Designing an antibody Fv against a helix-turn-helix protein

The target is a helix-turn-helix protein from Eubacteriales, or possibly one domain of it.

Target sequence: MIADEMKVDKLQTGKKIQSLMEKNGDSVQGLSQRIGLSKSAIRNYINGNNPPSLQNLGVIANIYNVSIADIVVYRREK

Starting design: VH: QVQLQESGPGLVKPSETLSLTCTVSGSSLRFGAWHWVRQPPGKGLEGLGVIFSNGRTDYNSALMSRVTISKDNSKSQVSLKMSSLTAADTAVYYCARESILYDMDVWGQGTTVTVSS VL: DIQMTQSPSSLSASLGDRVTISCSASQGIERELNWYQQKPDGTVKLLIYYNSNLQSGVPSRFSGSGSGTDYTLTISSLQPEDIATYYCQQGLGTFYTFGGGTKLEIK

The site runs from target Q18 through a loop, G25 to S27, and on to the helical residues Q29, Q33, K39, R43 and I46. Numbering is sequential along each chain, and antibody residues are marked VH or VL. Every structure and binding effect described here is computed, not measured. Each mutant is made from and compared with the template, the best design so far, which is initially the starting design.

Q: What happens with VH D58Y + VL G91L + VL Y96D?

A: VH D58 grazes target Q33, the VL G91 backbone hydrogen-bonds to target K39, and VL Y96 bonds to target Q29 and K39. The mutant is far less likely to bind, by the model, and is dropped. It has no reliable pose, and the blame cannot be divided among the swaps.

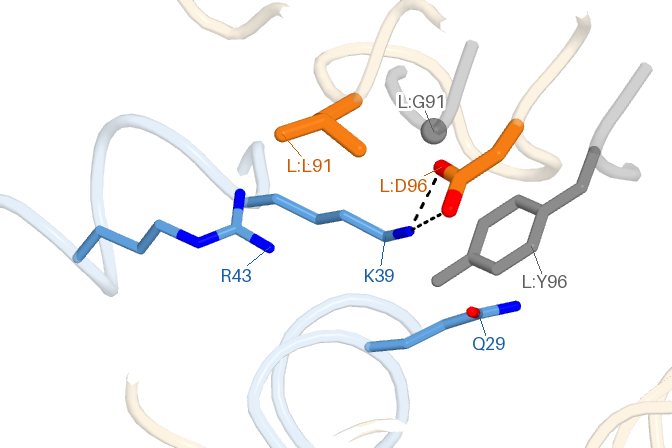
VL Y96D and G91L near target Q29, K39 and R43, with old side chains gray, new ones orange and target residues blue. Throughout, dashed lines are the polar contacts of just the one model drawn; only those that persist from model to model count as bonds in the text.

Q: What about VL E30Q + E32Q + G91K?

A: VL E30 hydrogen-bonds to target S40, VL E32 forms salt bridges with target K39 and R43, and VL G91 bonds to that same lysine. The combination is computed to be highly unfavorable, and no dependable pose emerges. Removing negative charge and adding positive charge beside a basic patch could explain this, though no swap is isolated.

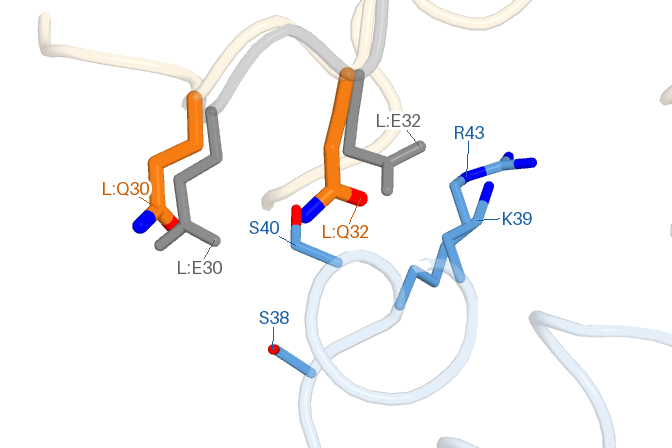
VL E32Q and E30Q laid onto the template's pose, beside target K39, S40 and R43.

Q: How does VH E98M fare?

A: This CDR-H3 glutamate hydrogen-bonds to target S27 and lies against target Q29. The swap is strongly disfavored by the calculation, which cannot place the antibody with confidence. Methionine has a similar reach but no carboxylate, so this polar spot probably needs a good hydrogen-bond acceptor.

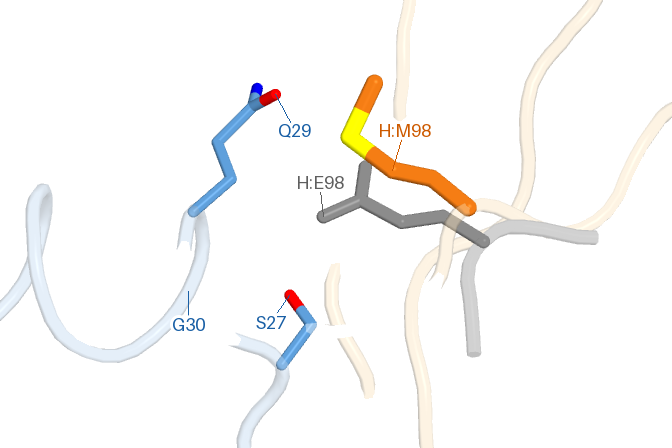
VH E98M laid onto the template's pose, near target S27, Q29 and G30.

Q: What does VL G91R do?

A: The glycine, in CDR-L3, meets target K39 through its backbone. With arginine, the modelled interaction gets much weaker and the pose becomes uncertain. A long cation may crowd this spot and repel target K39 and R43. Limited room would also fit the earlier leucine and lysine mutants.

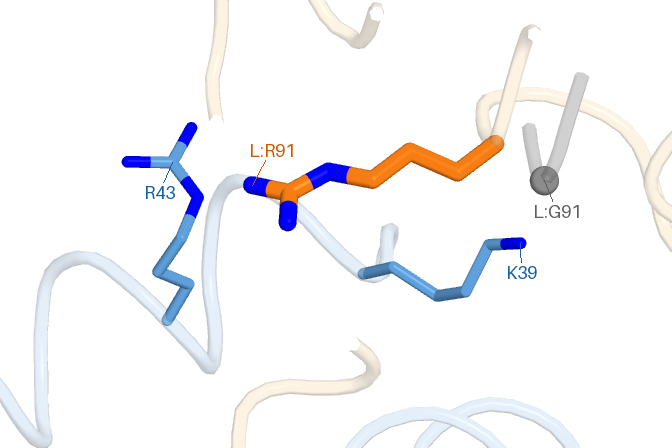
VL G91R beside target K39 and R43.

Q: What comes of VH A33Y?

A: The CDR-H1 alanine only brushes target S27. The mutant is far inferior by the score. No trustworthy pose is found, perhaps because a tyrosine ring cannot fit so close to the target's loop.

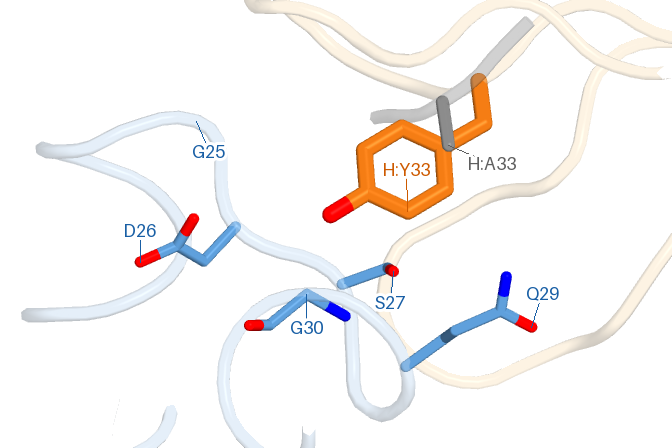
VH A33Y near target G25, D26, S27 and Q29.

Q: What is the effect of VL Y96S?

A: The tyrosine rests on target Q29 and hydrogen-bonds to it and to target K39. The modelled interaction is about unchanged, and the template stays. Serine makes no lasting target contact, so the tyrosine's bonds appear dispensable despite looking useful.

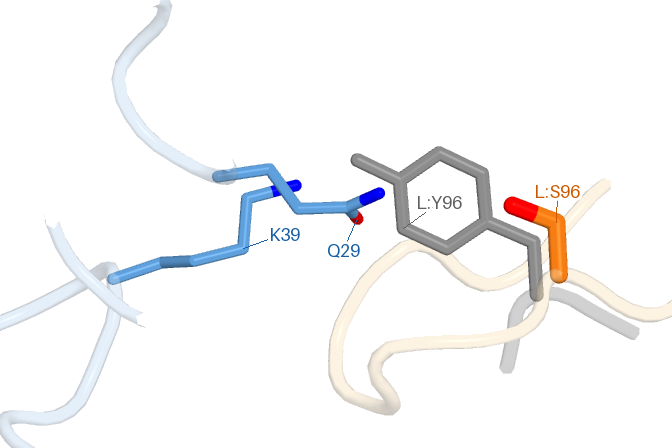
VL Y96S near target Q29 and K39.

Q: And VL T94A?

A: This CDR-L3 threonine lightly touches target Q29 and Q33. The swap is computed to be roughly neutral and is not kept. Alanine hydrogen-bonds to target Q29 through its backbone, suggesting that the threonine side chain contributes little.

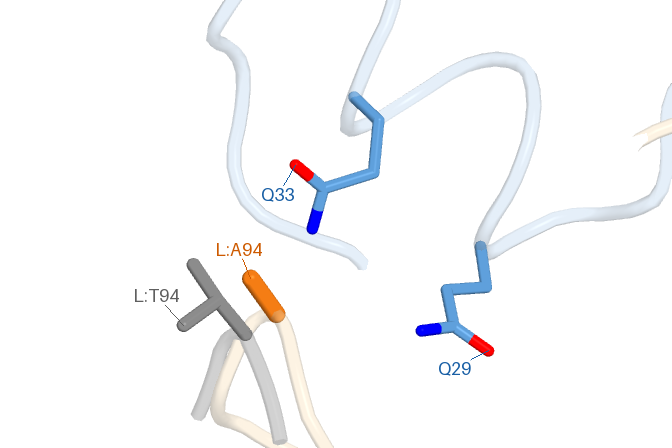
VL T94A near target Q29 and Q33.

Q: How does VH E98F compare?

A: The swap replaces the glutamate that bonds to target S27 and rests against target Q29. By the model, this mutant is much less likely to bind. Like the methionine version, it has no convincing pose. Both a flexible and an aromatic hydrophobe fare badly, which points to a need for polarity or negative charge.

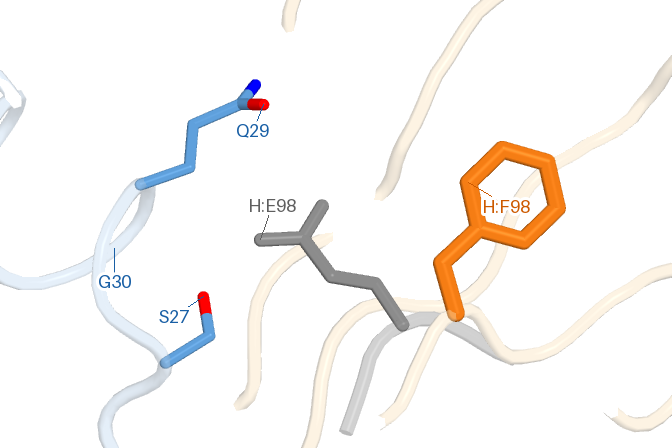
VH E98F laid onto the template's pose, near target S27, Q29 and G30.

Q: What follows from VH S53A?

A: The CDR-H2 serine hydrogen-bonds to the backbone of target G25. The mutant is about level by the score, so the template stands. Alanine loses the bond and barely reaches that glycine, implying that the hydroxyl is worth little.

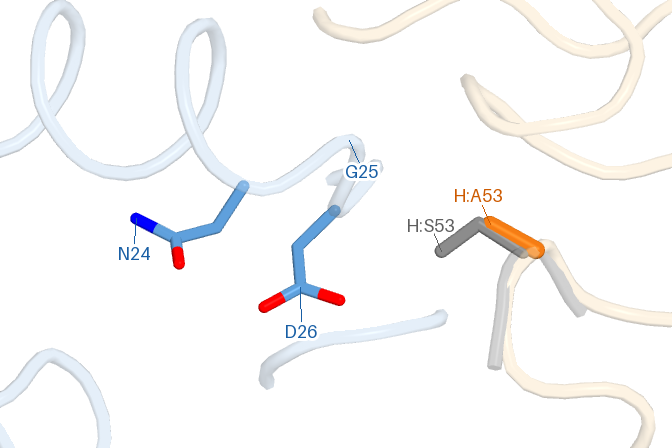
VH S53A beside target N24, G25 and D26.

Q: What does VH F52I bring?

A: This CDR-H2 ring lies across target Q29, G30 and Q33. The modelled interaction gets weaker, and the swap is discarded. Isoleucine only skims those residues. VL T94 gains contact with target Q29 and Q33, but VH E98 loses target S27 and VH I100 loses target G25. A side chain branched close to the backbone may cover this helix poorly.

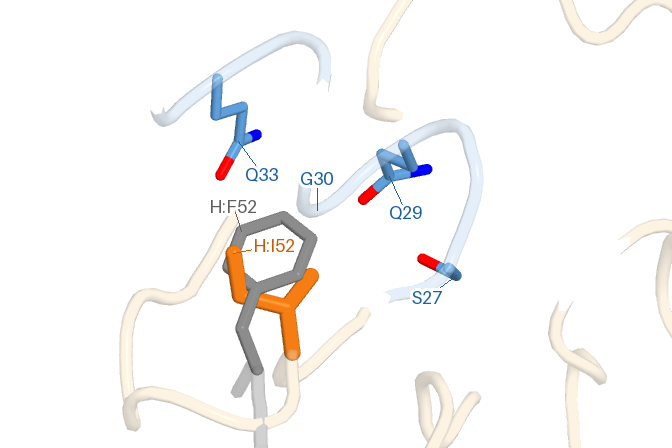
VH F52I near target S27, Q29, G30 and Q33.

Q: What happens with VH F52L + S53G + R56W?

A: VH F52 covers target Q29, G30 and Q33, while VH S53 and R56 hydrogen-bond to the backbones of target G25 and Q33, respectively. The combination is favored by the calculation and becomes the template. Leucine sits against target Q29 and Q33, tryptophan leans on target Q33, and glycine grazes target R34.

CDR-H1 also rearranges its contacts. The VH R30 backbone bonds to target R34, and VH F31 moves from target G25 to N24 and D26. The bonds from VH G32 to target G25 and from VH E98 to target S27 disappear. Nonpolar packing along the glutamine side chains may help, but no single swap can take the credit.

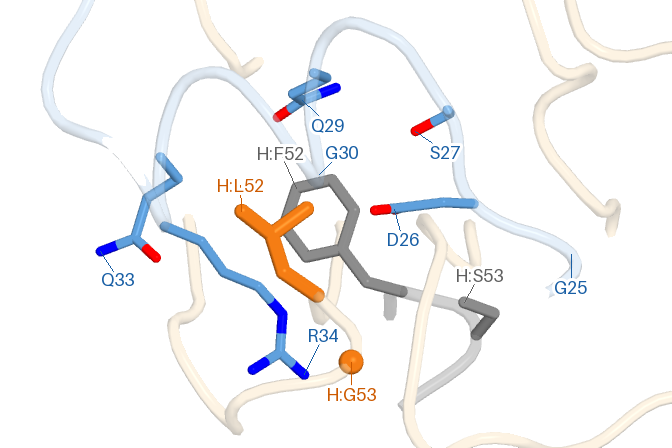
VH F52L and S53G near target G25, Q29, Q33 and R34.

Q: What about VH L52H + VH L101R + VL G91A?

A: VH L52 contacts target Q29 and Q33, VH L101 rests on target I46, and VL G91 keeps its backbone bond to target K39. The mutant is computed to be very unfavorable and is set aside. Its pose is unreliable. Arginine would suit the hydrophobic isoleucine poorly, and even alanine may crowd VL position 91, but these effects cannot be separated.

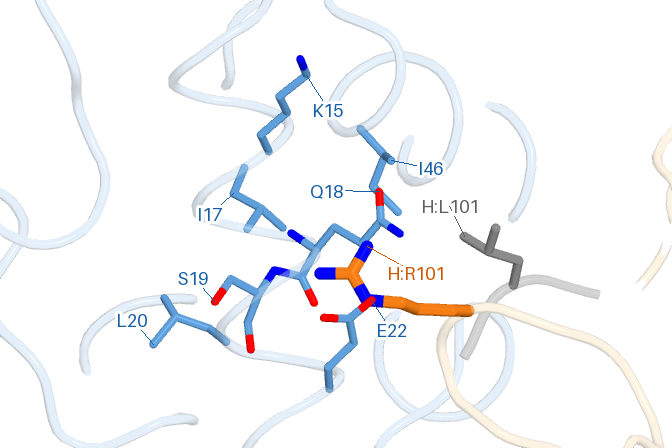
VH L101R laid onto the template's pose, near target Q18, E22 and I46.

Q: How does VH I100L fare?

A: This CDR-H3 isoleucine nestles against target M21 and E22, and its backbone bonds to that of target V28. The modelled interaction gets much stronger, making this mutant the template. Leucine keeps those contacts and adds a backbone-to-backbone bond with target D26, while VL E32 regains packing and a salt bridge with target K39. Moving the branch point outward probably lets the loop settle closer while keeping its hydrophobic contact.

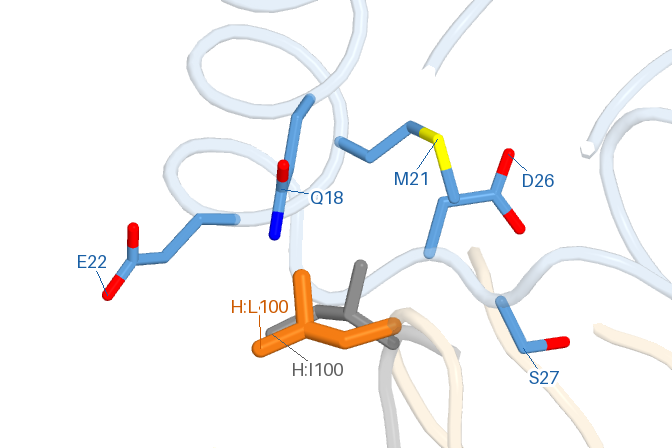
VH I100L near target M21, E22, D26 and S27.

Q: What comes of VH R30K + VL L92F + VL T94G?

A: The VH R30 backbone bonds to target R34, VL L92 has no persistent target contact, and VL T94 lies against target Q29. By the score, the mutant is greatly inferior and is dropped. Lysine preserves the backbone bond, while neither new VL residue holds on to the target. VH L101 loses its contacts with target R43 and I46, and VH D103 loses its salt bridge to target K39. The local contacts do not explain these losses in CDR-H3.

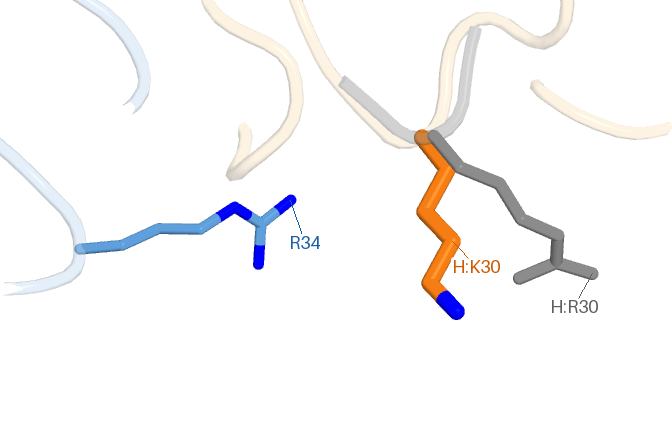
VH R30K beside target R34.

Q: What is the effect of VH S99W?

A: The CDR-H3 serine just touches target G25, D26 and S27. The calculation heavily disfavors the swap, so the template stays. Tryptophan and VH F31 now press on target G25, but VH F31 leaves target R34 and Y64, and VH R30 loses its bond to target R34. The large ring seems to push CDR-H1 out of place.

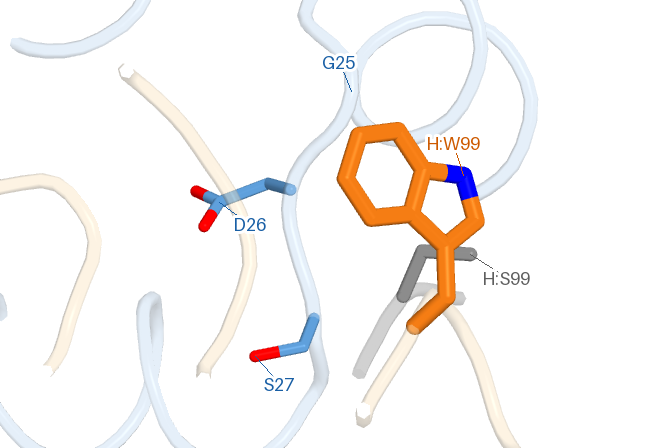
VH S99W beside target G25, D26 and S27.

Q: What does VH L100K do?

A: The leucine lies on target M21 and E22, with backbone bonds to target D26 and V28. The mutant is far less likely to bind, by the model, and is not kept. Lysine retains the backbone bonds and touches target E22, and VH L101 picks up target Q18, but the packing on target M21 is gone. Hydrophobic contact with the methionine apparently matters more than a positive charge beside the glutamate.

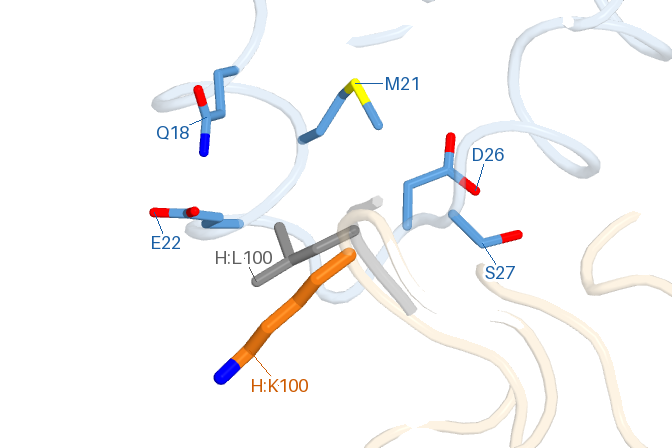
VH L100K near target Q18, M21, E22 and D26.

The best design overall carries VH F52L + S53G + R56W + I100L, with VL unchanged. It is far superior to the starting design by the score, and its predicted interface is confident.

Final design: VH: QVQLQESGPGLVKPSETLSLTCTVSGSSLRFGAWHWVRQPPGKGLEGLGVILGNGWTDYNSALMSRVTISKDNSKSQVSLKMSSLTAADTAVYYCARESLLYDMDVWGQGTTVTVSS VL: DIQMTQSPSSLSASLGDRVTISCSASQGIERELNWYQQKPDGTVKLLIYYNSNLQSGVPSRFSGSGSGTDYTLTISSLQPEDIATYYCQQGLGTFYTFGGGTKLEIK

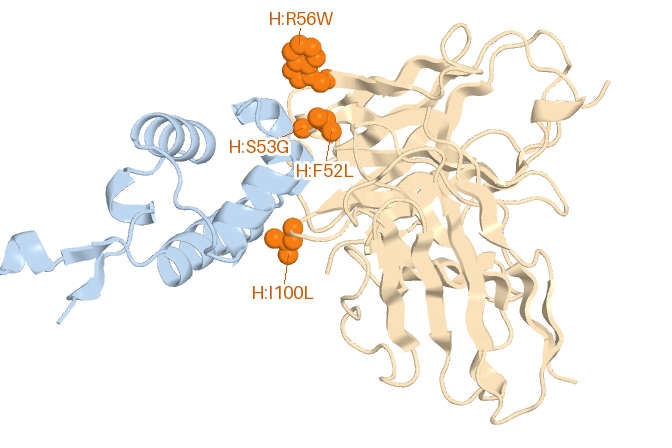
The whole final complex, with the target pale blue, the binder pale orange and side chains that differ from the start as orange spheres.

The predictions favor a binder built around CDR-H3. VH position 100 does best with leucine, which packs on target M21 and E22 while its backbone bonds to target D26 and V28. Isoleucine and lysine both fall well short. VH position 98 favors glutamate over hydrophobic residues beside target S27 and Q29, and VH L101 supplies a nonpolar partner for target I46.

Nearby, the calculation favors VH L52, G53 and W56 as a set, with leucine and tryptophan covering the target's Q29 and Q33 helix. VH F31 lies against target N24, D26, R34 and Y64. The basic patch at target K39 and R43 is met by acidic VL E32 and VH D103, although neither was tested alone.

The predictions argue against large rings at VH positions 33 and 99, isoleucine at VH position 52, and added positive charge near target K39 and R43, with VL position 91 best left as glycine. The side-chain hydrogen bonds of VH S53 and VL Y96 appear optional.